Side-chain swaps in an antibody Fv against a BON domain

The chemical problem at this site is to cover exposed aromatic rings while also satisfying the polar and charged groups that share their helix. The target is a BON domain-containing protein from a Planctomycetales bacterium, and the sequence shown may be only one domain of it. All structures and binding outcomes here come from a structure prediction model, and none has been measured in an assay. Residues are numbered sequentially along each chain, not by an antibody numbering scheme.

Target sequence: MTTKTIYPVSQNTSILLDNIHDALSQSPYLTRKLVHCEEMNGRVIVKGRVGTYFQKQMATEVLRNIDGVEQIENRLEVVWR

Starting Fv: VH: QVQLVQSGAEVKKPGSSVKVSCKASGGSFGSEVISWVRQAPGQGLEWMGSILPMLGAANYAQKFQGRVTITADESTSTAYMELSSLRSEDTAVYYCARGPDIRAAHWGQGTLVTVSS VL: DIQMTQSPSSVSASVGDRVTITCRASQGIGSELNWYQQKPGKAPKLLIYAASNLESGVPSRFSGSGSGTDFTLTISSLQPEDFATYYCQQFNGYTTFGQGTKVEIK

Folding the sequences together gives this model.
Amino acid sequence: MTTKTIYPVSQNTSILLDNIHDALSQSPYLTRKLVHCEEMNGRVIVKGRVGTYFQKQMATEVLRNIDGVEQIENRLEVVWR
Amino acid sequence: QVQLVQSGAEVKKPGSSVKVSCKASGGSFGSEVISWVRQAPGQGLEWMGSILPMLGAANYAQKFQGRVTITADESTSTAYMELSSLRSEDTAVYYCARGPDIRAAHWGQGTLVTVSS
Amino acid sequence: DIQMTQSPSSVSASVGDRVTITCRASQGIGSELNWYQQKPGKAPKLLIYAASNLESGVPSRFSGSGSGTDFTLTISSLQPEDFATYYCQQFNGYTTFGQGTKVEIK
């Protein structure tokens, strides 16, 4: 299967969580991996898999630029190919 | 063989900006991560941020967010680090480093930036 | 950010001694840690990547071990050229360095 650009959509419908999902979906360096987020009161947990540690760091970079994100817990796993 | 050659030492006033260059030769410039690390006199190493040149994608240490911009020009195989709103505590040697992912296998010679009034 | 604490801050040792330097992470980082050597006036040099992998061209007297929160760099038989400061670097999250350990030859 050639498309891994979709990350799981949370059942939360908050405006902040929507903005988070949009930012992650539009990132060219994260679109090939399964990534999902949980958000509560500005605290964001990101989970899933990426191919490099640079990509893992970029996920935090993308998230911290979103208004309303106060804390980020990056739980992405780096999976070698 | 991979080499990283940095621009020369600079003396700056507080409140100004500095832009340090890092020219790479050898290896694959676009596909390797370039990192910027500084070292204040008598102090340890401090990571500032990294860039993947082929994507133009950079990330930054939280301490420097909003003050640092890291860019790369593939046509000249050169990375740049610009630090704005300089303060005396920004006096340091600034290094660029290069390697696959975030493994910094090759380092530039360092650039001393002195911030004084 | 993940805090990295090195110990000791400095050590004086004789040529031939076994030297161990430790890093402790404030949270689990798996094996996502590098070790660097820095001599006065020089750029750092990568010694060990991903906790235990010896970088090409580095003498076999250097070794790394550990996972989770506790990591060790060992120099099995200290040589005069090993006078330097050693830094650990985690890359589990945004990169951070330990504060360094200075190794002095007596």

In the starting model, the target's Phe54 lies against heavy-chain CDR-H1 and CDR-H2, while its Tyr53 meets CDR-H3 and the light chain. Further along the helix, target Gln57, Glu61 and Arg64 form hydrogen bonds with CDR-L3, CDR-H2 and the heavy-chain framework. Each variant is made from, and compared with, the current lead, which at first is the starting Fv.

Light-chain Phe91Leu ranks lower. In the current lead, this CDR-L3 phenylalanine rests against target Tyr53, whereas the leucine variant cannot be placed on the target with confidence. Leucine is still hydrophobic, so the result suggests that Tyr53 is better served by the broad, flat face of a ring.

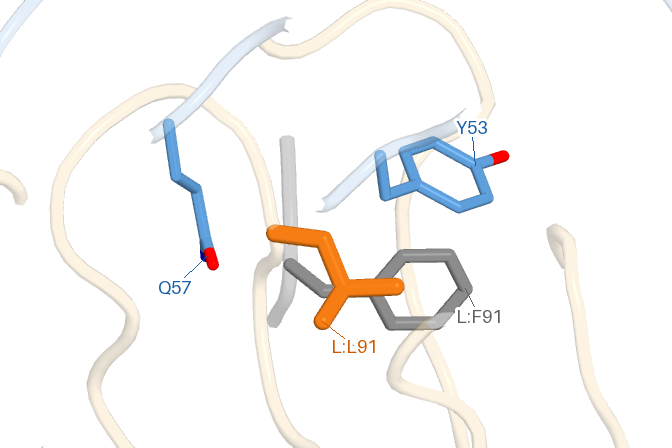
Light-chain Phe91Leu near target Tyr53 and Gln57, with the old side chain in gray, the new one in orange and target residues in blue. In every panel, a dashed line is a polar contact in that particular model; only those that persist from model to model count as bonds in the text.

Heavy-chain Leu52Arg + light-chain Thr95Trp ranks about level with the current lead and is not kept. In CDR-H2, arginine lies against target Phe54 as leucine did, plausibly using the hydrocarbon part of its side chain. In CDR-L3, tryptophan gives up the threonine's hydrogen bond to target Gln57 and only grazes that residue. The swaps may each be neutral here, or they may offset one another.

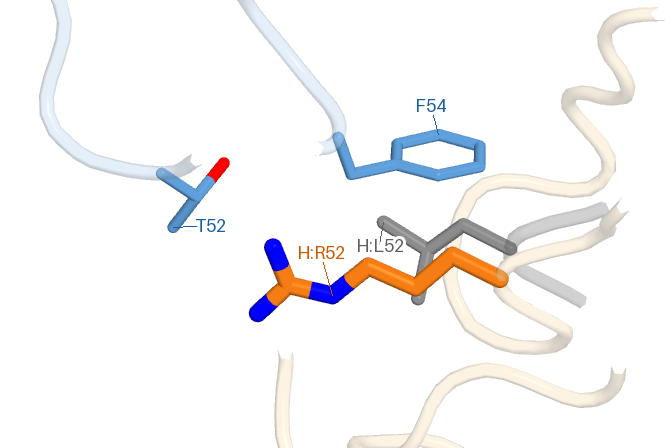
Heavy-chain Leu52Arg beside target Thr52 and Phe54.

Light-chain Gly93Gln is less likely to bind, by the model. The CDR-L3 glycine forms a hydrogen bond to target Gln57 through its backbone, and with glutamine there the complex has no reliable arrangement. A side chain may crowd this close approach or disfavor a loop shape that glycine adopts easily.

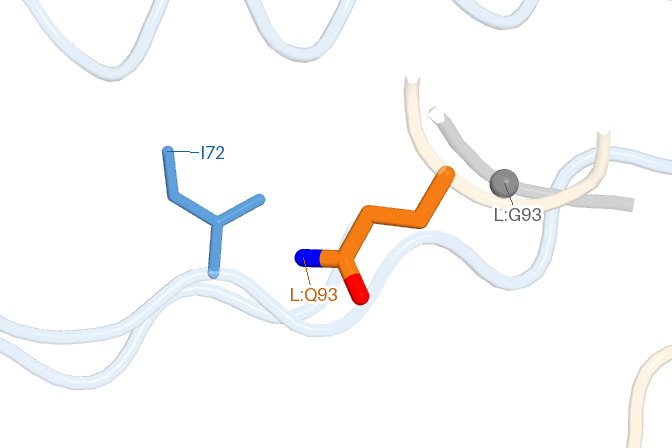
Light-chain Gly93Gln with target Ile72.

Heavy-chain Asp101Ser ranks far lower. This CDR-H3 aspartate sits against target Thr52 and Tyr53 and forms hydrogen bonds to the backbone of Tyr53 and Phe54. Those residues begin a helix, where free backbone NH groups welcome a negative charge, so the carboxylate probably acts as a cap. Serine is shorter and neutral, and its variant yields no dependable model of the complex.

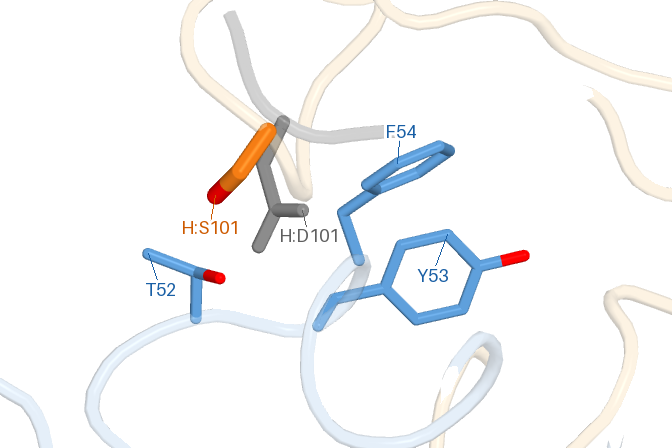
Heavy-chain Asp101Ser at target Thr52, Tyr53 and Phe54.

With heavy-chain Asp101Met, the Fv is much less likely to bind, by the model, and its placement is again uncertain. Methionine has ample reach and could offer hydrophobic contact, but it is a poor partner for backbone NH groups. Together with the serine result, this implies that the position depends on the aspartate's charge and hydrogen-bond geometry.

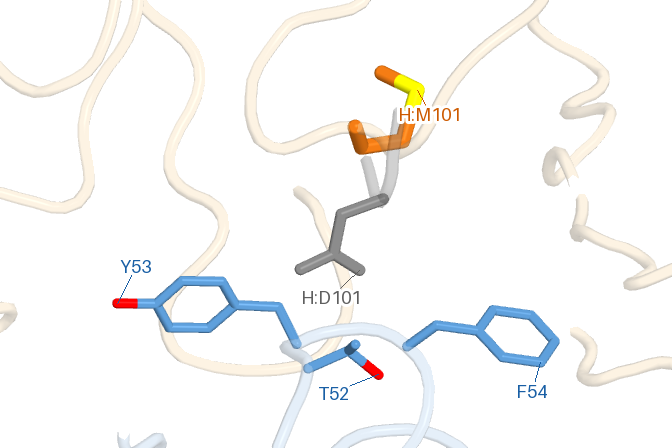
Heavy-chain Asp101Met laid onto the earlier design's pose, with target Thr52, Tyr53 and Phe54.

Heavy-chain Ala58Val + light-chain Phe91Tyr ranks lower. Valine in CDR-H2 only brushes target Met58 and Glu61, as alanine did, and the tyrosine keeps the ring contact with target Tyr53. However, the backbone of heavy-chain Tyr60 loses its hydrogen bond to target Glu61. The branched valine could be nudging the nearby backbone, but the added hydroxyl at light-chain 91 cannot be excluded as the cause.

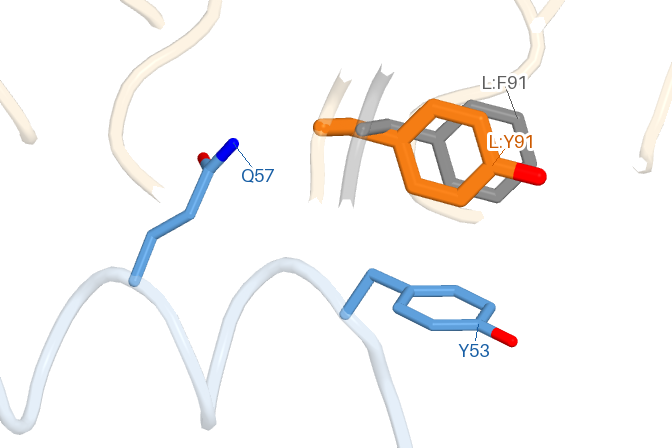
Light-chain Phe91Tyr near target Tyr53 and Gln57.

Heavy-chain Asn59Asp + light-chain Tyr94Phe falls far down the ranking. In the current lead, the CDR-H2 asparagine forms a hydrogen bond to target Gln57 and touches Met58 and Glu61. The CDR-L3 tyrosine lies on target Thr60 and Arg64, with hydrogen bonds to Glu61 and Arg64. The variant, which settles into no clear position, both removes the tyrosine hydroxyl and puts a negative charge beside Glu61. Either change could contribute.

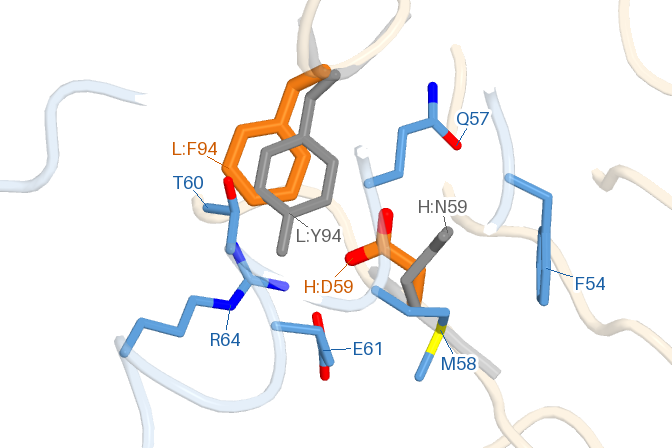
Heavy-chain Asn59Asp + light-chain Tyr94Phe laid onto the earlier design's pose, with target Phe54, Gln57, Met58, Thr60, Glu61 and Arg64.

Heavy-chain Val33Phe + Asn59Asp is also far less likely to bind, by the model. The CDR-H1 valine normally touches target Phe54, and a phenyl ring may be too large for that space, although the complex is too uncertain to show it. The recurrence of Asp59 in a poorly ranked variant is consistent with repulsion from target Glu61, but neither pairing isolates that swap.

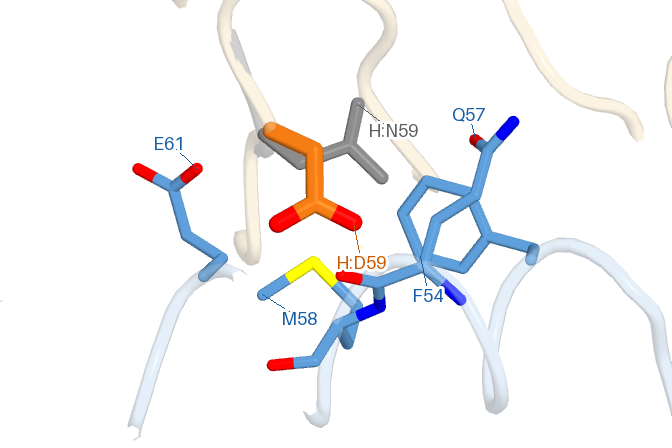
Heavy-chain Asn59Asp laid onto the earlier design's pose, with target Phe54, Gln57, Met58 and Glu61.

Heavy-chain Met54Ser + light-chain Tyr94Leu ranks higher and becomes the current lead. Neither residue at heavy-chain 54, in CDR-H2, makes lasting contact with the target. Leucine gives up the tyrosine's hydrogen bonds and instead lies against target Gln57 and Arg64. Also lost are the contact of heavy-chain Ala57 with target Met58 and the hydrogen bonds from heavy-chain Asn59 to target Gln57 and from the light-chain Asn92 backbone to target Lys56. These losses do not explain a gain, which could come from either swap, but they show that the tyrosine's hydrogen bonds are dispensable in this model.

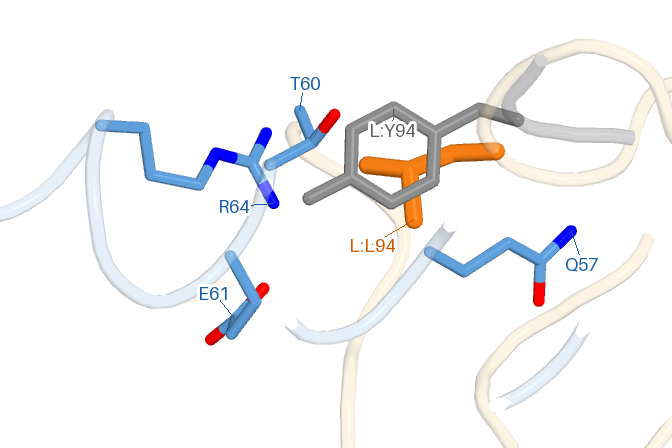
Light-chain Tyr94Leu among target Gln57, Thr60, Glu61 and Arg64.

Heavy-chain Ile51Gly + Leu52Arg is more likely to bind, by the model, and both swaps are carried forward. Position 51 remains at the fringe of target Phe54, and arginine takes over the leucine's contact with that ring. Elsewhere, heavy-chain Asn59 now rests against target Gln57, and light-chain Asn92 gains a hydrogen bond to the backbone of target Asn74. Glycine may let CDR-H2 settle differently, shifting the Fv a little. Arg52 was also present in a pair that made no difference, so it cannot be credited alone.

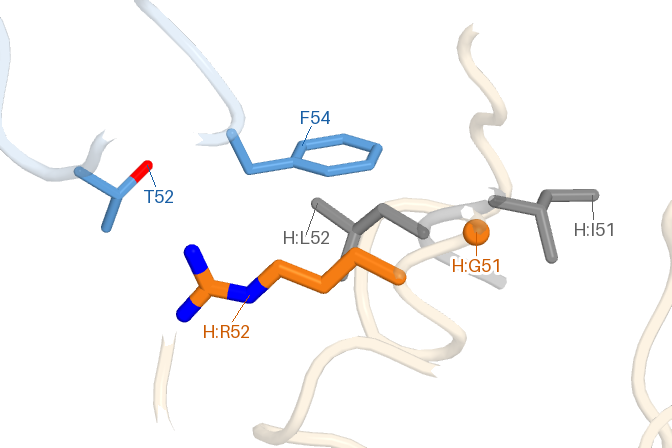
Heavy-chain Ile51Gly + Leu52Arg beside target Thr52 and Phe54.

Light-chain Leu94Tyr + Thr95Ser ranks far below the current lead, in which Leu94 now lies against target Thr60, Glu61 and Arg64. The restored tyrosine recovers hydrogen bonds to Glu61 and Arg64, while serine loses the threonine's bond to target Gln57. Heavy-chain Asn59 also loses its packing and hydrogen bonding with target Phe54, and the heavy-chain Tyr60 backbone no longer bonds to Glu61. One reading is that the altered CDR-L3 makes its own polar contacts at the heavy chain's expense, though the two swaps cannot be separated.

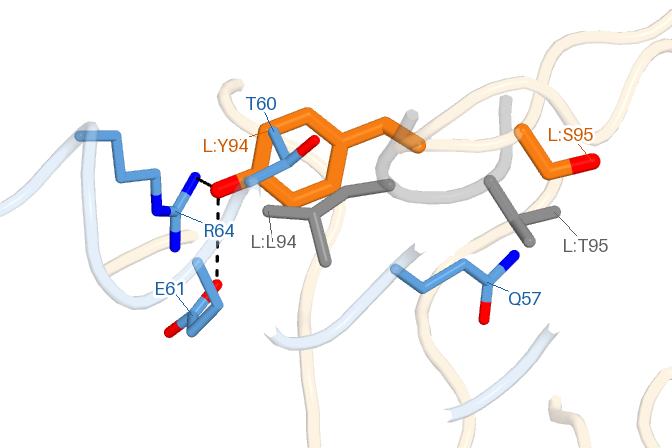
Light-chain Leu94Tyr + Thr95Ser with target Gln57, Thr60, Glu61 and Arg64.

Heavy-chain Leu55Tyr + Asn59Lys is much less likely to bind, by the model. In the current lead, CDR-H2 Leu55 touches target Tyr29 and Phe54, while Asn59 fits against Phe54, Gln57 and Met58 and forms a hydrogen bond to the Phe54 backbone. Both replacements are larger, and the variant has no trustworthy placement. Lysine might seem a good match for nearby target Glu61, yet neither charge has fared well at position 59, hinting that a compact neutral amide suits it.

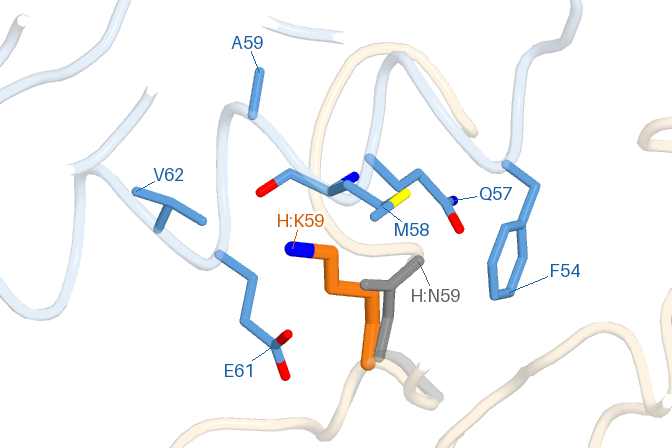
Heavy-chain Asn59Lys laid onto the earlier design's pose, with target Phe54, Gln57, Met58, Ala59, Glu61 and Val62.

A far lower rank follows heavy-chain Ser50Trp + light-chain Gly93Thr. The CDR-H2 serine makes only marginal contact with target Phe54, but that need not mean there is room for an indole. Threonine adds a branched side chain where the glycine backbone meets target Gln57. The complex is left unresolved, and crowding at either position is plausible, with the earlier Gly93Gln result giving separate reason to suspect position 93.

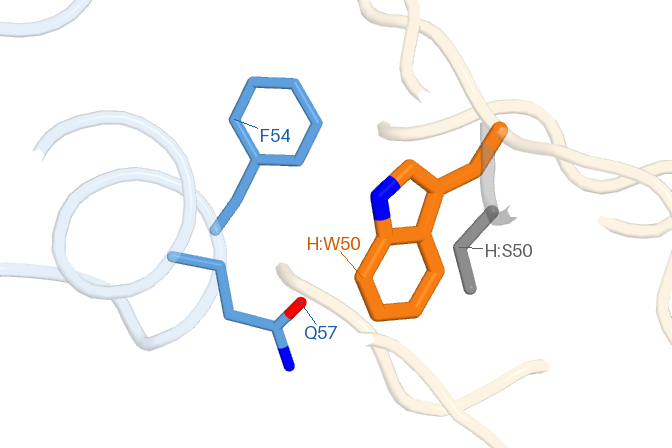
Heavy-chain Ser50Trp near target Phe54 and Gln57.

Heavy-chain Arg52Thr + Asp101Gly ranks far lower, with no convincing arrangement on the target. Threonine shortens the side chain lying on target Phe54, and glycine removes the carboxylate that bonds to the backbone of target Tyr53 and Phe54. Since both single swaps of Asp101 were similarly costly, its loss is probably sufficient, and little can be concluded about the threonine.

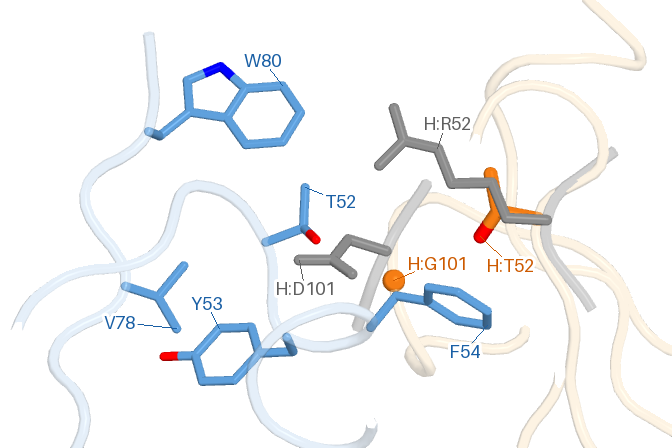
Heavy-chain Arg52Thr + Asp101Gly laid onto the earlier design's pose, with target Thr52, Tyr53, Phe54, Val78 and Trp80.

Light-chain Thr95Trp is more likely to bind, by the model, and becomes the current lead. Tryptophan again forfeits the threonine's hydrogen bond and only skims target Gln57. However, heavy-chain framework Trp47 now contacts Gln57, and heavy-chain Asn59 regains its hydrogen bond to it. The benefit therefore seems indirect, perhaps because the indole reshapes the junction between the two chains. Serine also lost the threonine's bond, but without these gains. Because Thr95Trp earlier belonged to a neutral pair, its value may depend on the surrounding swaps.

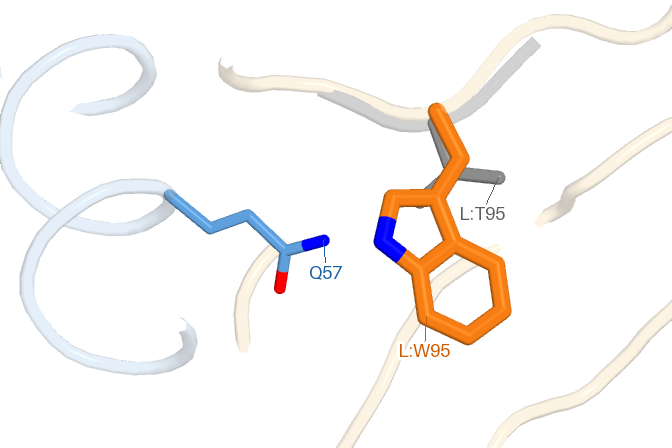
Light-chain Thr95Trp next to target Gln57.

This variant is the best overall, carrying heavy-chain Ile51Gly + Leu52Arg + Met54Ser and light-chain Tyr94Leu + Thr95Trp. It ranks far higher than the starting Fv, although its predicted interface is only moderately confident.

Final Fv: VH: QVQLVQSGAEVKKPGSSVKVSCKASGGSFGSEVISWVRQAPGQGLEWMGSGRPSLGAANYAQKFQGRVTITADESTSTAYMELSSLRSEDTAVYYCARGPDIRAAHWGQGTLVTVSS VL: DIQMTQSPSSVSASVGDRVTITCRASQGIGSELNWYQQKPGKAPKLLIYAASNLESGVPSRFSGSGSGTDFTLTISSLQPEDFATYYCQQFNGLWTFGQGTKVEIK

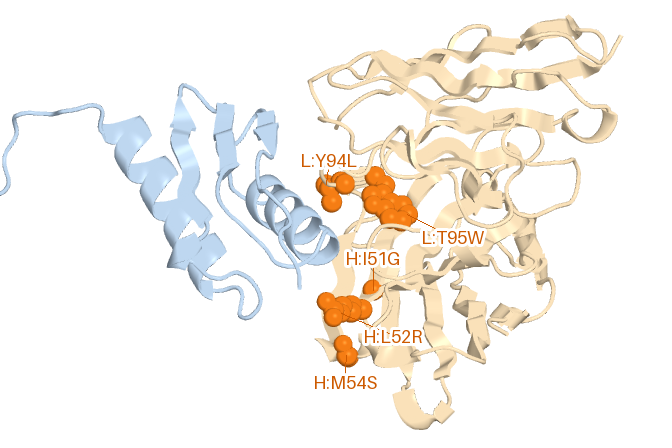
The whole final complex, with the target in pale blue, the binder in pale orange and side chains that differ from the start as orange spheres.

The predictions favor an aspartate at heavy-chain 101, facing the start of the target helix, and a phenylalanine at light-chain 91, which lies against target Tyr53 along with heavy-chain Ile102. They favor covering target Phe54 with heavy-chain Val33, Arg52, Leu55 and Ala57, and surrounding target Gln57 with heavy-chain Trp47, a neutral Asn59 and the backbone of light-chain Gly93. Tryptophan at light-chain 95 appears to help that arrangement. The best-ranked designs place a leucine at light-chain 94 against target Thr60 and Glu61, and retain the hydrogen bonds from the heavy-chain Tyr60 backbone to Glu61 and Arg64.

The predictions argue most directly against replacing heavy-chain Asp101, removing the ring at light-chain 91 or adding a side chain at light-chain 93. On the weaker evidence of paired swaps, they also disfavor a charge at heavy-chain 59 and bulky aromatics at heavy-chain 33, 50 and 55. Throughout, they favor a good joint fit of both chains along the helix over simply adding hydrogen bonds at one position.